Mutating a minibinder against a diphosphokinase

The target is 2-amino-4-hydroxy-6-hydroxymethyldihydropteridine diphosphokinase from Cyanophyceae.

Target sequence: MAILERTDWTAIAVALGSNLGNRVKHLQQAIAQLAALSSIRRLQVSPVYQTPPVGPPQPDYYNACAIAETCLAPHDLLQQLQAIEAAAGRERLQHWGPRTLDLDLLLYGDRQIQTPDLTVPHPYLTQRAFVLIPLAAIAPDWVEPVTGEAIATLAQRLDSTGIERLGSMEALAESP

Starting binder sequence: MITPEARAILERWVREFLGRDPDELEDVERIDDRSSGRTWYSFYVGPWLYIADIARRELYAWDEETEEWREVDVSR

Backbone model:
């Protein structure tokens, strides 16, 4: 029954981003929803970083990463992450706008997954400093399975211009 | 928290540049960017989402068809 699900725990990494509204609040609510899932344990959250947007002028992103263990299969985990994103976007609005929260599955153990709906490791993981830098803060020695290289090594190769560490999510939430 | 002064400016922009009733202005959120020094406000006018930088006189509308920010000219 529940025993089988609890014996197959896999390490995962997730990226979080928000650039609209109360950015810290959106990240905190996502973390709280993840922590509330019985299928998630050992959740750890990186510092929050402020990163410049790409494209037209718009607010900077707040980015963070989280690592955890899950007993969910990869596609079931993806569905949970998508449900958390959808809840954030539908809080008050009857209209569809840009998402106020982005959640991306980065890593699922050492697996490489390629389906129409899911690519793991995330296809842009090794190219995005705003992902690798927060991830390296909490999982520097994890190995990215496609390249075979440590997260910290991958992060060091990228241009970090404009990315600023803001502090822990808890400290930012207590700021006026 | 939006100051009364900033809210008055946004209400004026809603009337003058969006051609809408300022009473339709909802859900104003202030967003302070440390790297650029910008202060942004996100808000709705009816069903439509906007972001504004009052100091730089910039206003952008979310275009649902293209899924892009489109600049609204507020220079007059």
């Amino acid at each position: 029954m529940a025993i089988l699900e609890r014996t197959d725990w896999t390490a995962i990494a997730v990226a979080l981003g928000s650039n609209l509204g109360n950015r810290v609040k959106h990240l905190q609510q996502a973390i709280a929803q993840l922590a509330a899932l019985s299928s998630i344990r050992r959740l750890q959250v990186s510092p929050v970083y402020q990163t410049p947007p790409v494209g037209p002028p718009q607010p900077d992103y707040y980015n963070a990463c989280a690592i955890a263990e899950t007993c969910l299969a990869p596609h079931d985990l993806l569905q949970q992450l998508q449900a958390i994103e959808a809840a954030a976007g539908r809080e008050r609005l009857q209209h569809w706008g840009p998402r106020t929260l982005d959640l991306d599955l980065l890593l699922y153990g050492d697996r490489q997954i390629q389906t129409p709906d899911l690519t793991v490791p995330h296809p842009y993981l090794t190219q995005r400093a705003f992902v690798l830098i927060p991830l390296a803060a909490i999982a520097p020695d994890w190995v990215e399975p496609v390249t075979g290289e440590a997260i910290a090594t991958l992060a060091q190769r990228l241009d970090s211009t404009g990315i600023e560490r803001l502090g822990s999510m808890e400290a930012l939430a207590e700021s006026p | 928290m939006i100051t009364p002064e900033a809210r008055a400016i946004l209400e004026r922009w809603v009337r003058e540049f969006l051609g809408r009733d300022p009473d339709e202005l909802e859900d104003v959120e202030r967003i302070d960017d440390r790297s650029s020094g910008r202060t942004w406000y996100s808000f709705y006018v009816g069903p439509w989402l906007y972001i504004a930088d009052i100091a730089r006189r910039e206003l952008y509308a979310w275009d649902e068809e293209t899924e892009e920010w489109r600049e609204v000219d507020v220079s007059r």

All structures and outcomes here are computed predictions, not laboratory measurements.

Binder Ile31, in the first strand, rests against target Leu20, Gly21, Arg23 and Pro59. What does the mutation I31T do?

Prediction: The modelled interface improves, and this mutant becomes the best design so far. Thr31 still touches target Arg23 and Pro59 and adds a hydrogen bond to the Gly21 backbone. Threonine probably suits this spot because it is branched like isoleucine but offers a hydroxyl to exposed backbone.

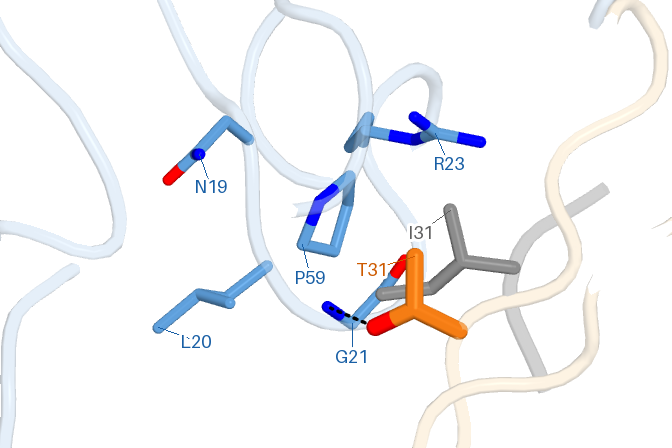
I31T beside target Asn19, Leu20, Gly21, Arg23 and Pro59, with the old side chain gray, the new one orange and target residues blue. Only one of the repeated predictions is pictured each time, with dashes for its possible hydrogen bonds; a bond that most other predictions lack is treated as absent in the text.

Binder Pro47 sits in a loop, touching target His95. How does P47T fare?

Prediction: Predicted affinity is about the same, and proline stays. Thr47 touches target Gln94 instead, apparently an even trade.

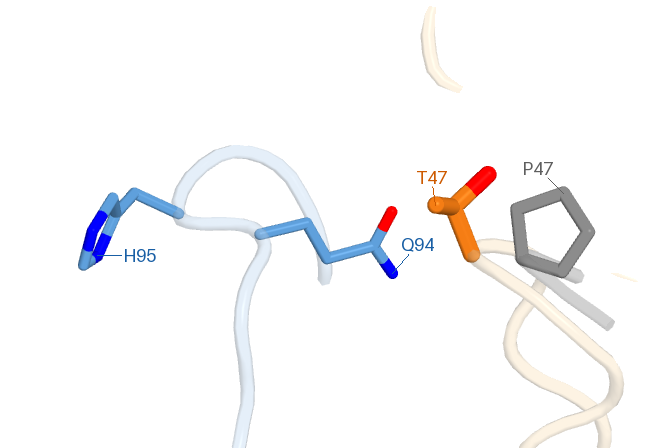
P47T with target Gln94 and His95.

Binder loop residue Glu26 forms a salt bridge with target Arg92, while Arg38, in the binder's second strand, grazes target Pro57. What follows from E26K with R38D?

Prediction: The mutant is a poorer predicted binder and is dropped. Neither new residue keeps a steady contact, and binder Asp27 also loses its salt bridge to target Arg92. Lysine may be repelled by that arginine, but either mutation could be responsible.

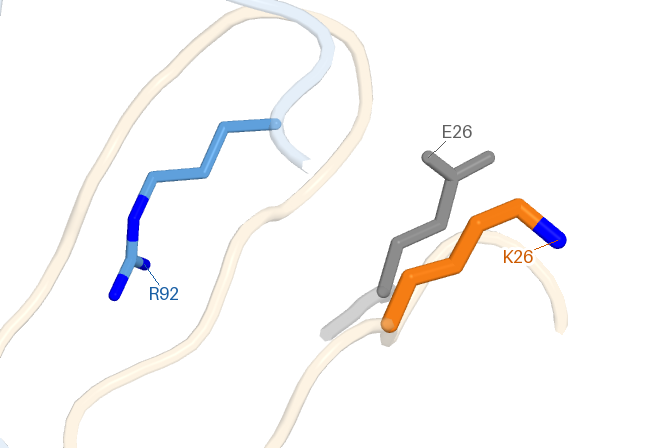
E26K with target Arg92.

What if the same two binder residues, next to target Arg92 and Pro57, undergo E26L and R38E instead?

Prediction: The modelled interaction gets weaker, so neither is kept. Both positions lose touch with the target, both salt bridges to Arg92 disappear again, and binder Trp62 leaves target Gly97. Leucine is uncharged, so repulsion at position 26 cannot explain both mutants. The lost bridges or the acid at position 38 could.

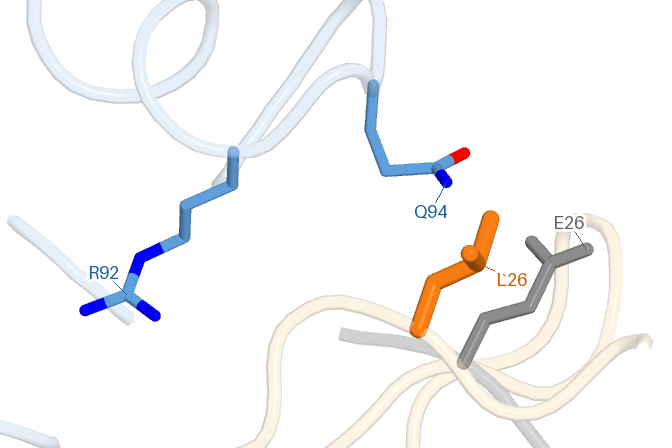
E26L with target Arg92 and Gln94.

Binder loop residue Arg34 brushes target Tyr62 and Leu172. Trp69, in the binder's fifth strand, lies against target Pro56, Gln58 and Pro98 and hydrogen-bonds to Gln58. What is the effect of R34E with W69Y?

Prediction: Predicted affinity increases, and both mutations are carried forward. Glu34 has no steady partner, Tyr69 retains only the packing against target Pro56 and Gln58, and binder Glu26 loses its salt bridge. These contacts do not explain the gain, and neither mutation can be credited alone.

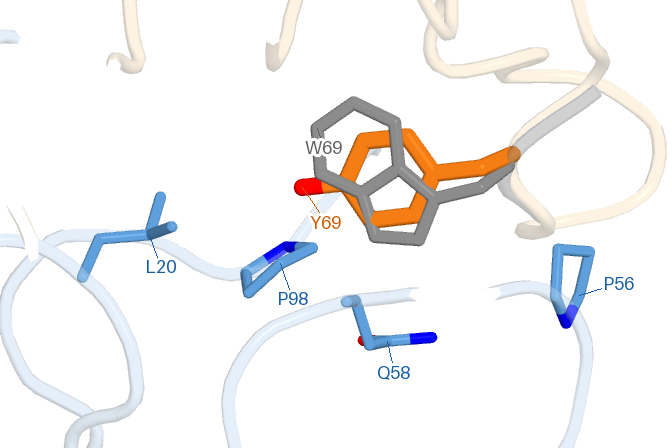
W69Y with target Leu20, Pro56, Gln58 and Pro98.

In the binder's fifth strand, Glu67 has no lasting target contact, while Tyr69 touches target Pro56 and Gln58. How do E67D and Y69D do together?

Prediction: The predicted effect is roughly neutral, and the best design so far stands. Asp67 reaches target Gln94 and His95, hydrogen-bonding to the latter's backbone, while Asp69 keeps only Pro56. Binder Glu29 and Tyr44 gain contacts, but binder Glu64 leaves target Trp96. Gains and losses may cancel.

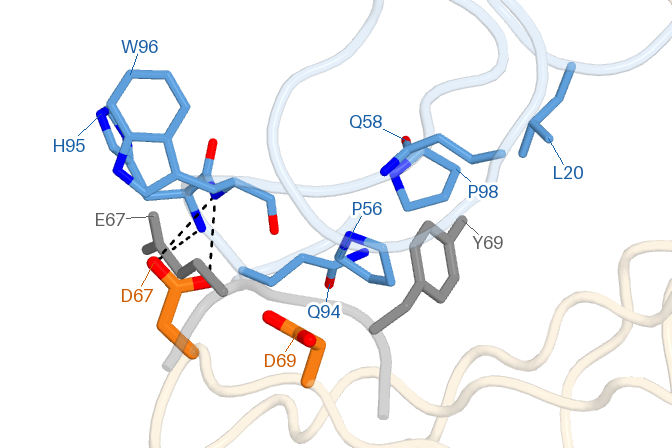
Y69D and E67D with target residues including Pro56, Gln58, Gln94 and His95.

Binder Ser42, in the second strand, lies against target Leu20. What happens with S42K?

Prediction: Predicted affinity decreases sharply, and serine stays. The mutant cannot be placed on the target with confidence, so its contacts are unknown. A long, charged side chain probably fits badly where a small one meets a hydrophobic leucine.

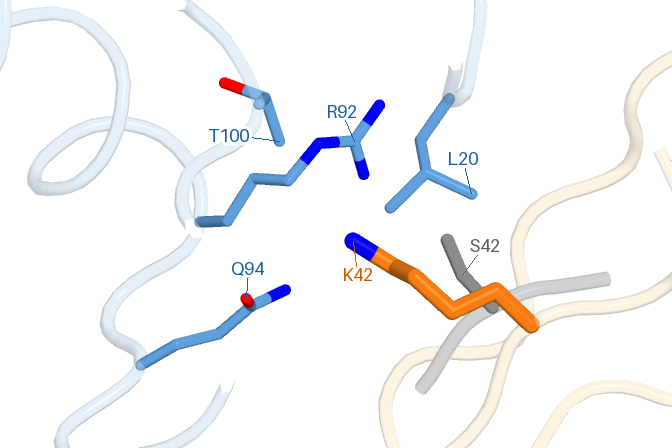
S42K with target Leu20, Arg92, Gln94 and Thr100.

Binder Arg38 lightly touches target Pro57, and binder Tyr69 meets target Pro56 and Gln58. What comes of combining R38E and Y69D?

Prediction: The modelled interface deteriorates, and the pair is set aside. Glu38 has no stable contact. Asp69 keeps target Pro56 and forms a salt bridge with Arg99, but binder Trp62 and Glu64 lose target Gly97 and Trp96, respectively. All three mutants with an acid at position 38 fare worse, which casts suspicion on that change, although it is never tested alone.

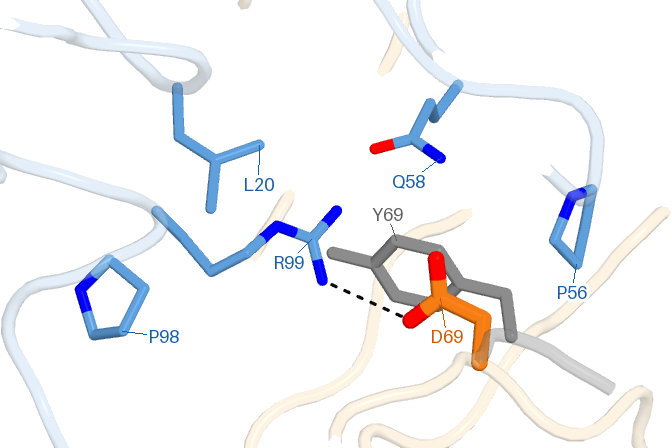
Y69D with target Leu20, Pro56, Gln58, Pro98 and Arg99.

Binder Trp40, in the second strand, spans target Pro57, Gln58 and Pro59. How does the design respond to W40K?

Prediction: It becomes a far poorer predicted binder, with no reliable placement on the target, so tryptophan is retained. Proline rings pack well against broad aromatic faces, and a thin, flexible lysine probably cannot supply that surface.

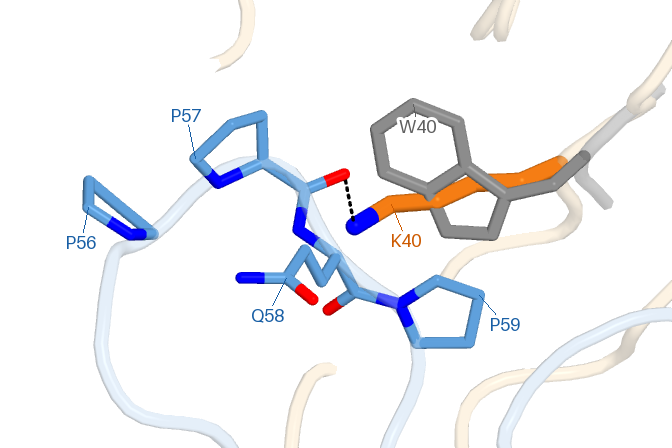
W40K with target Pro56, Pro57, Gln58 and Pro59.

Binder Glu26 currently lacks a steady partner, and binder Ser42 touches target Leu20. What do E26I and S42M bring?

Prediction: The predicted effect is strongly negative, and both are discarded. No trustworthy bound arrangement emerges. Methionine is uncharged, so crowding at position 42 would account for both this result and S42K, though E26I may contribute.

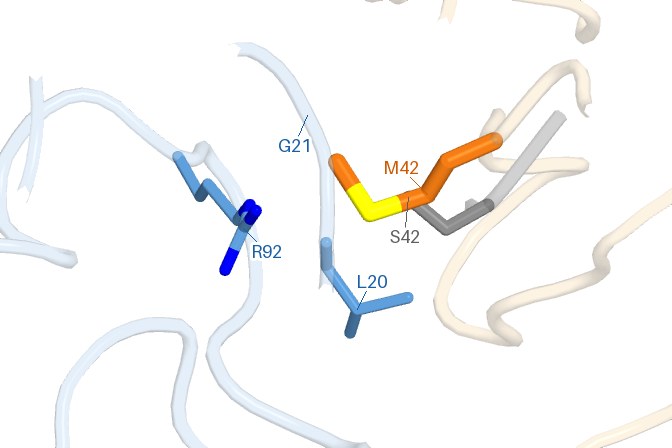
S42M with target Leu20, Gly21 and Arg92.

Binder Thr31 hydrogen-bonds to the backbone of target Gly21 and touches Arg23 and Pro59, while binder loop residue Glu64 rests on target Trp96. What about T31W with E64W?

Prediction: The modelled interaction gets much weaker, and the best design so far is unchanged. The binder's position becomes uncertain. Tryptophan at position 31 removes the hydroxyl and may be too bulky for the site, but its effect cannot be separated from that of E64W.

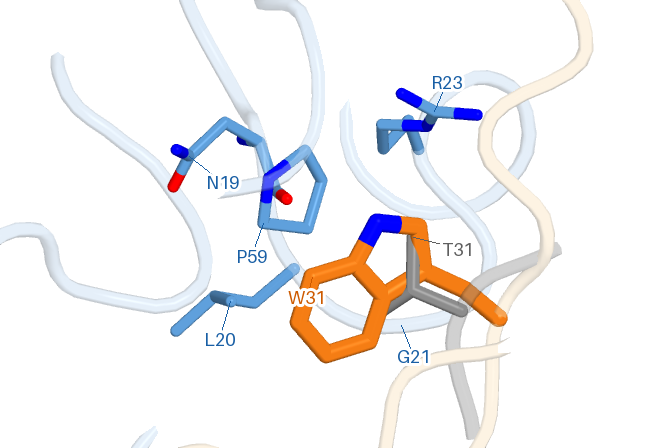
T31W, laid onto the earlier design's pose, with target Asn19, Leu20, Gly21, Arg23 and Pro59.

Binder loop residue Ser35 hydrogen-bonds to target Gln50 and Asp60. What does S35E change?

Prediction: Predicted affinity decreases, so serine remains. Glu35 only skims those two residues, and binder Tyr44 loses contact with target Arg92. The likely problem is that glutamate cannot donate a hydrogen bond as serine does, and it brings negative charge toward Asp60.

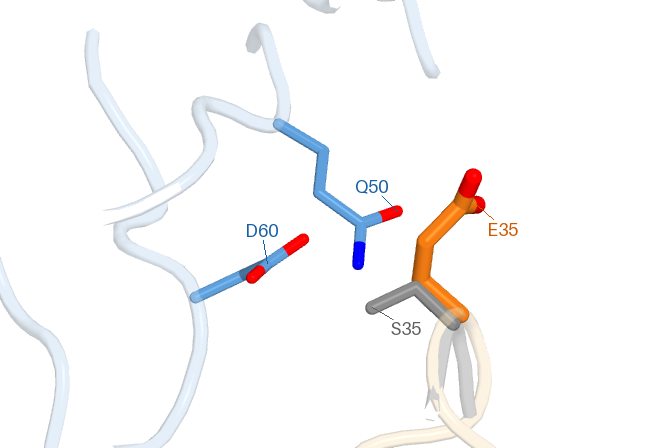
S35E with target Gln50 and Asp60.

Binder Leu49, in the third strand, only just reaches target Leu20 and Pro98. How does L49F compare?

Prediction: This mutant is a better predicted binder and becomes the best design so far. Phe49 sits against target Leu20, Gly97 and Pro98. Binder Tyr44 gains a hydrogen bond to the backbone of target Trp96, while binder Ser42 eases away from Leu20. The larger ring probably fills a nonpolar space that leucine leaves partly empty.

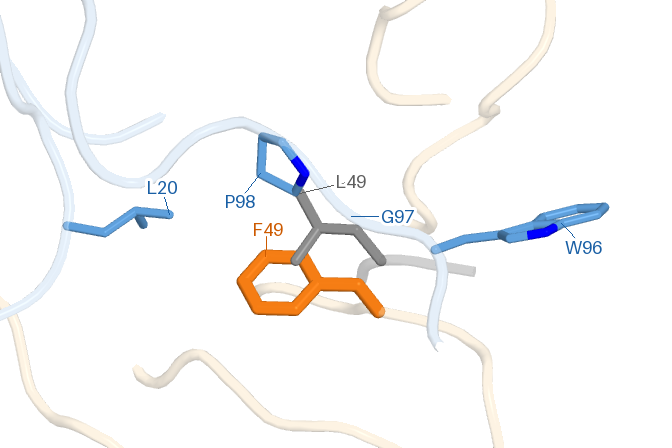
L49F with target Leu20, Trp96, Gly97 and Pro98.

Binder Asp33, in the first strand, forms a salt bridge with target Arg23, touches Pro59 and hydrogen-bonds to the backbone of Asp60, close to that residue's negative charge. Binder Glu64 touches target Trp96 and hydrogen-bonds to the Gly97 backbone. What results from D33S with E64R?

Prediction: The modelled interaction gets stronger, and both mutations are kept. Ser33 preserves the Pro59 contact and the backbone bond, and also hydrogen-bonds to the side chain of target Asp60. Binder Glu34 takes over the salt bridge to Arg23. Arg64 still touches Trp96 but lacks the Gly97 bond, and some hydrogen bonds elsewhere are lost. Replacing a repelling charge with a hydroxyl beside Asp60 plausibly helps, though neither mutation is tested alone.

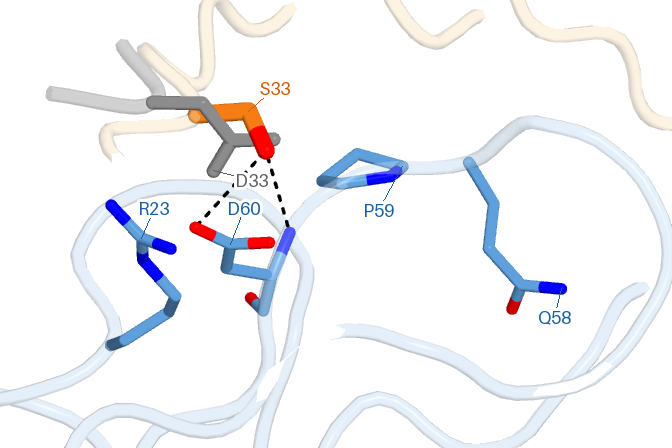
D33S with target Arg23, Gln58, Pro59 and Asp60.

Binder Glu34 now pairs with target Arg23, touches Gln50, and hydrogen-bonds to Tyr62 and, through its own backbone, to the like-charged Asp60. Binder Ser42 grazes target Leu20. Where do E34I and S42Q lead?

Prediction: The modelled interface deteriorates greatly, and the mutant is dropped. Ile34 keeps the Gln50 contact and the backbone bond but loses target Arg23 and Tyr62. Gln42 touches target Leu20 and hydrogen-bonds to the Gly21 backbone, while binder Thr31 loses its own bond there and binder Ser33 leaves target Pro59. The lost polar contacts, a longer residue at position 42 disturbing the first strand, or both may be to blame.

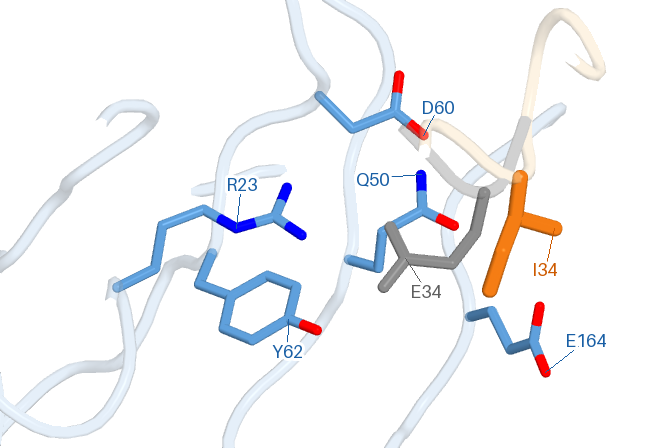
E34I with target Arg23, Gln50, Asp60, Tyr62 and Glu164.

The best design overall carries I31T, D33S, R34E, L49F, E64R and W69Y. It is a far better predicted binder than the starting design, and its interface is modelled with confidence.

Final binder sequence: MITPEARAILERWVREFLGRDPDELEDVERTDSESSGRTWYSFYVGPWFYIADIARRELYAWDRETEEYREVDVSR

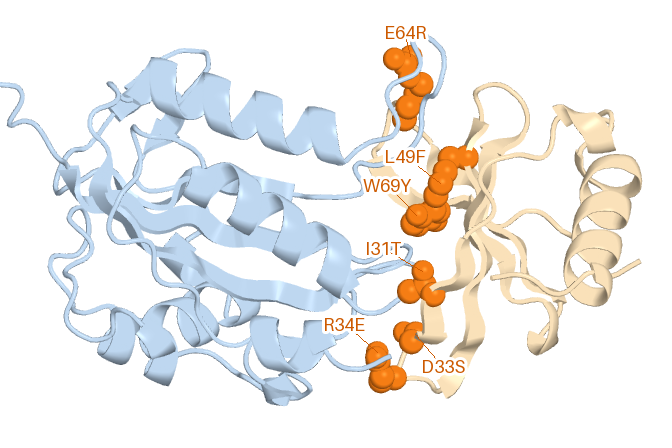
The final complex, with the target pale blue, the binder pale orange and side chains that differ from the start as orange spheres.

For this target, the predictions favor aromatic side chains against two stretches containing proline. Binder Trp40 covers target Pro57 to Pro59, supported by binder Tyr60 and Tyr69. Binder Phe49 and Trp62 cover target Gly97 and Pro98, with Phe49 also reaching Leu20. Single mutations support the choices at positions 40 and 49.

Along the polar part of the site, they favor small hydroxyl side chains: binder Thr31 for the backbone of target Gly21, and binder Ser33 and Ser35 for target Asp60. Binder Glu34 and Glu26 supply acids for target Arg23 and Arg92, respectively, although the evidence at positions 26, 33 and 34 comes only from paired mutations.

The predictions disfavor lysine in place of binder Trp40, glutamate at position 35 and long side chains at position 42. Less certainly, they also argue against a bulky residue at position 31 or an acid at position 38.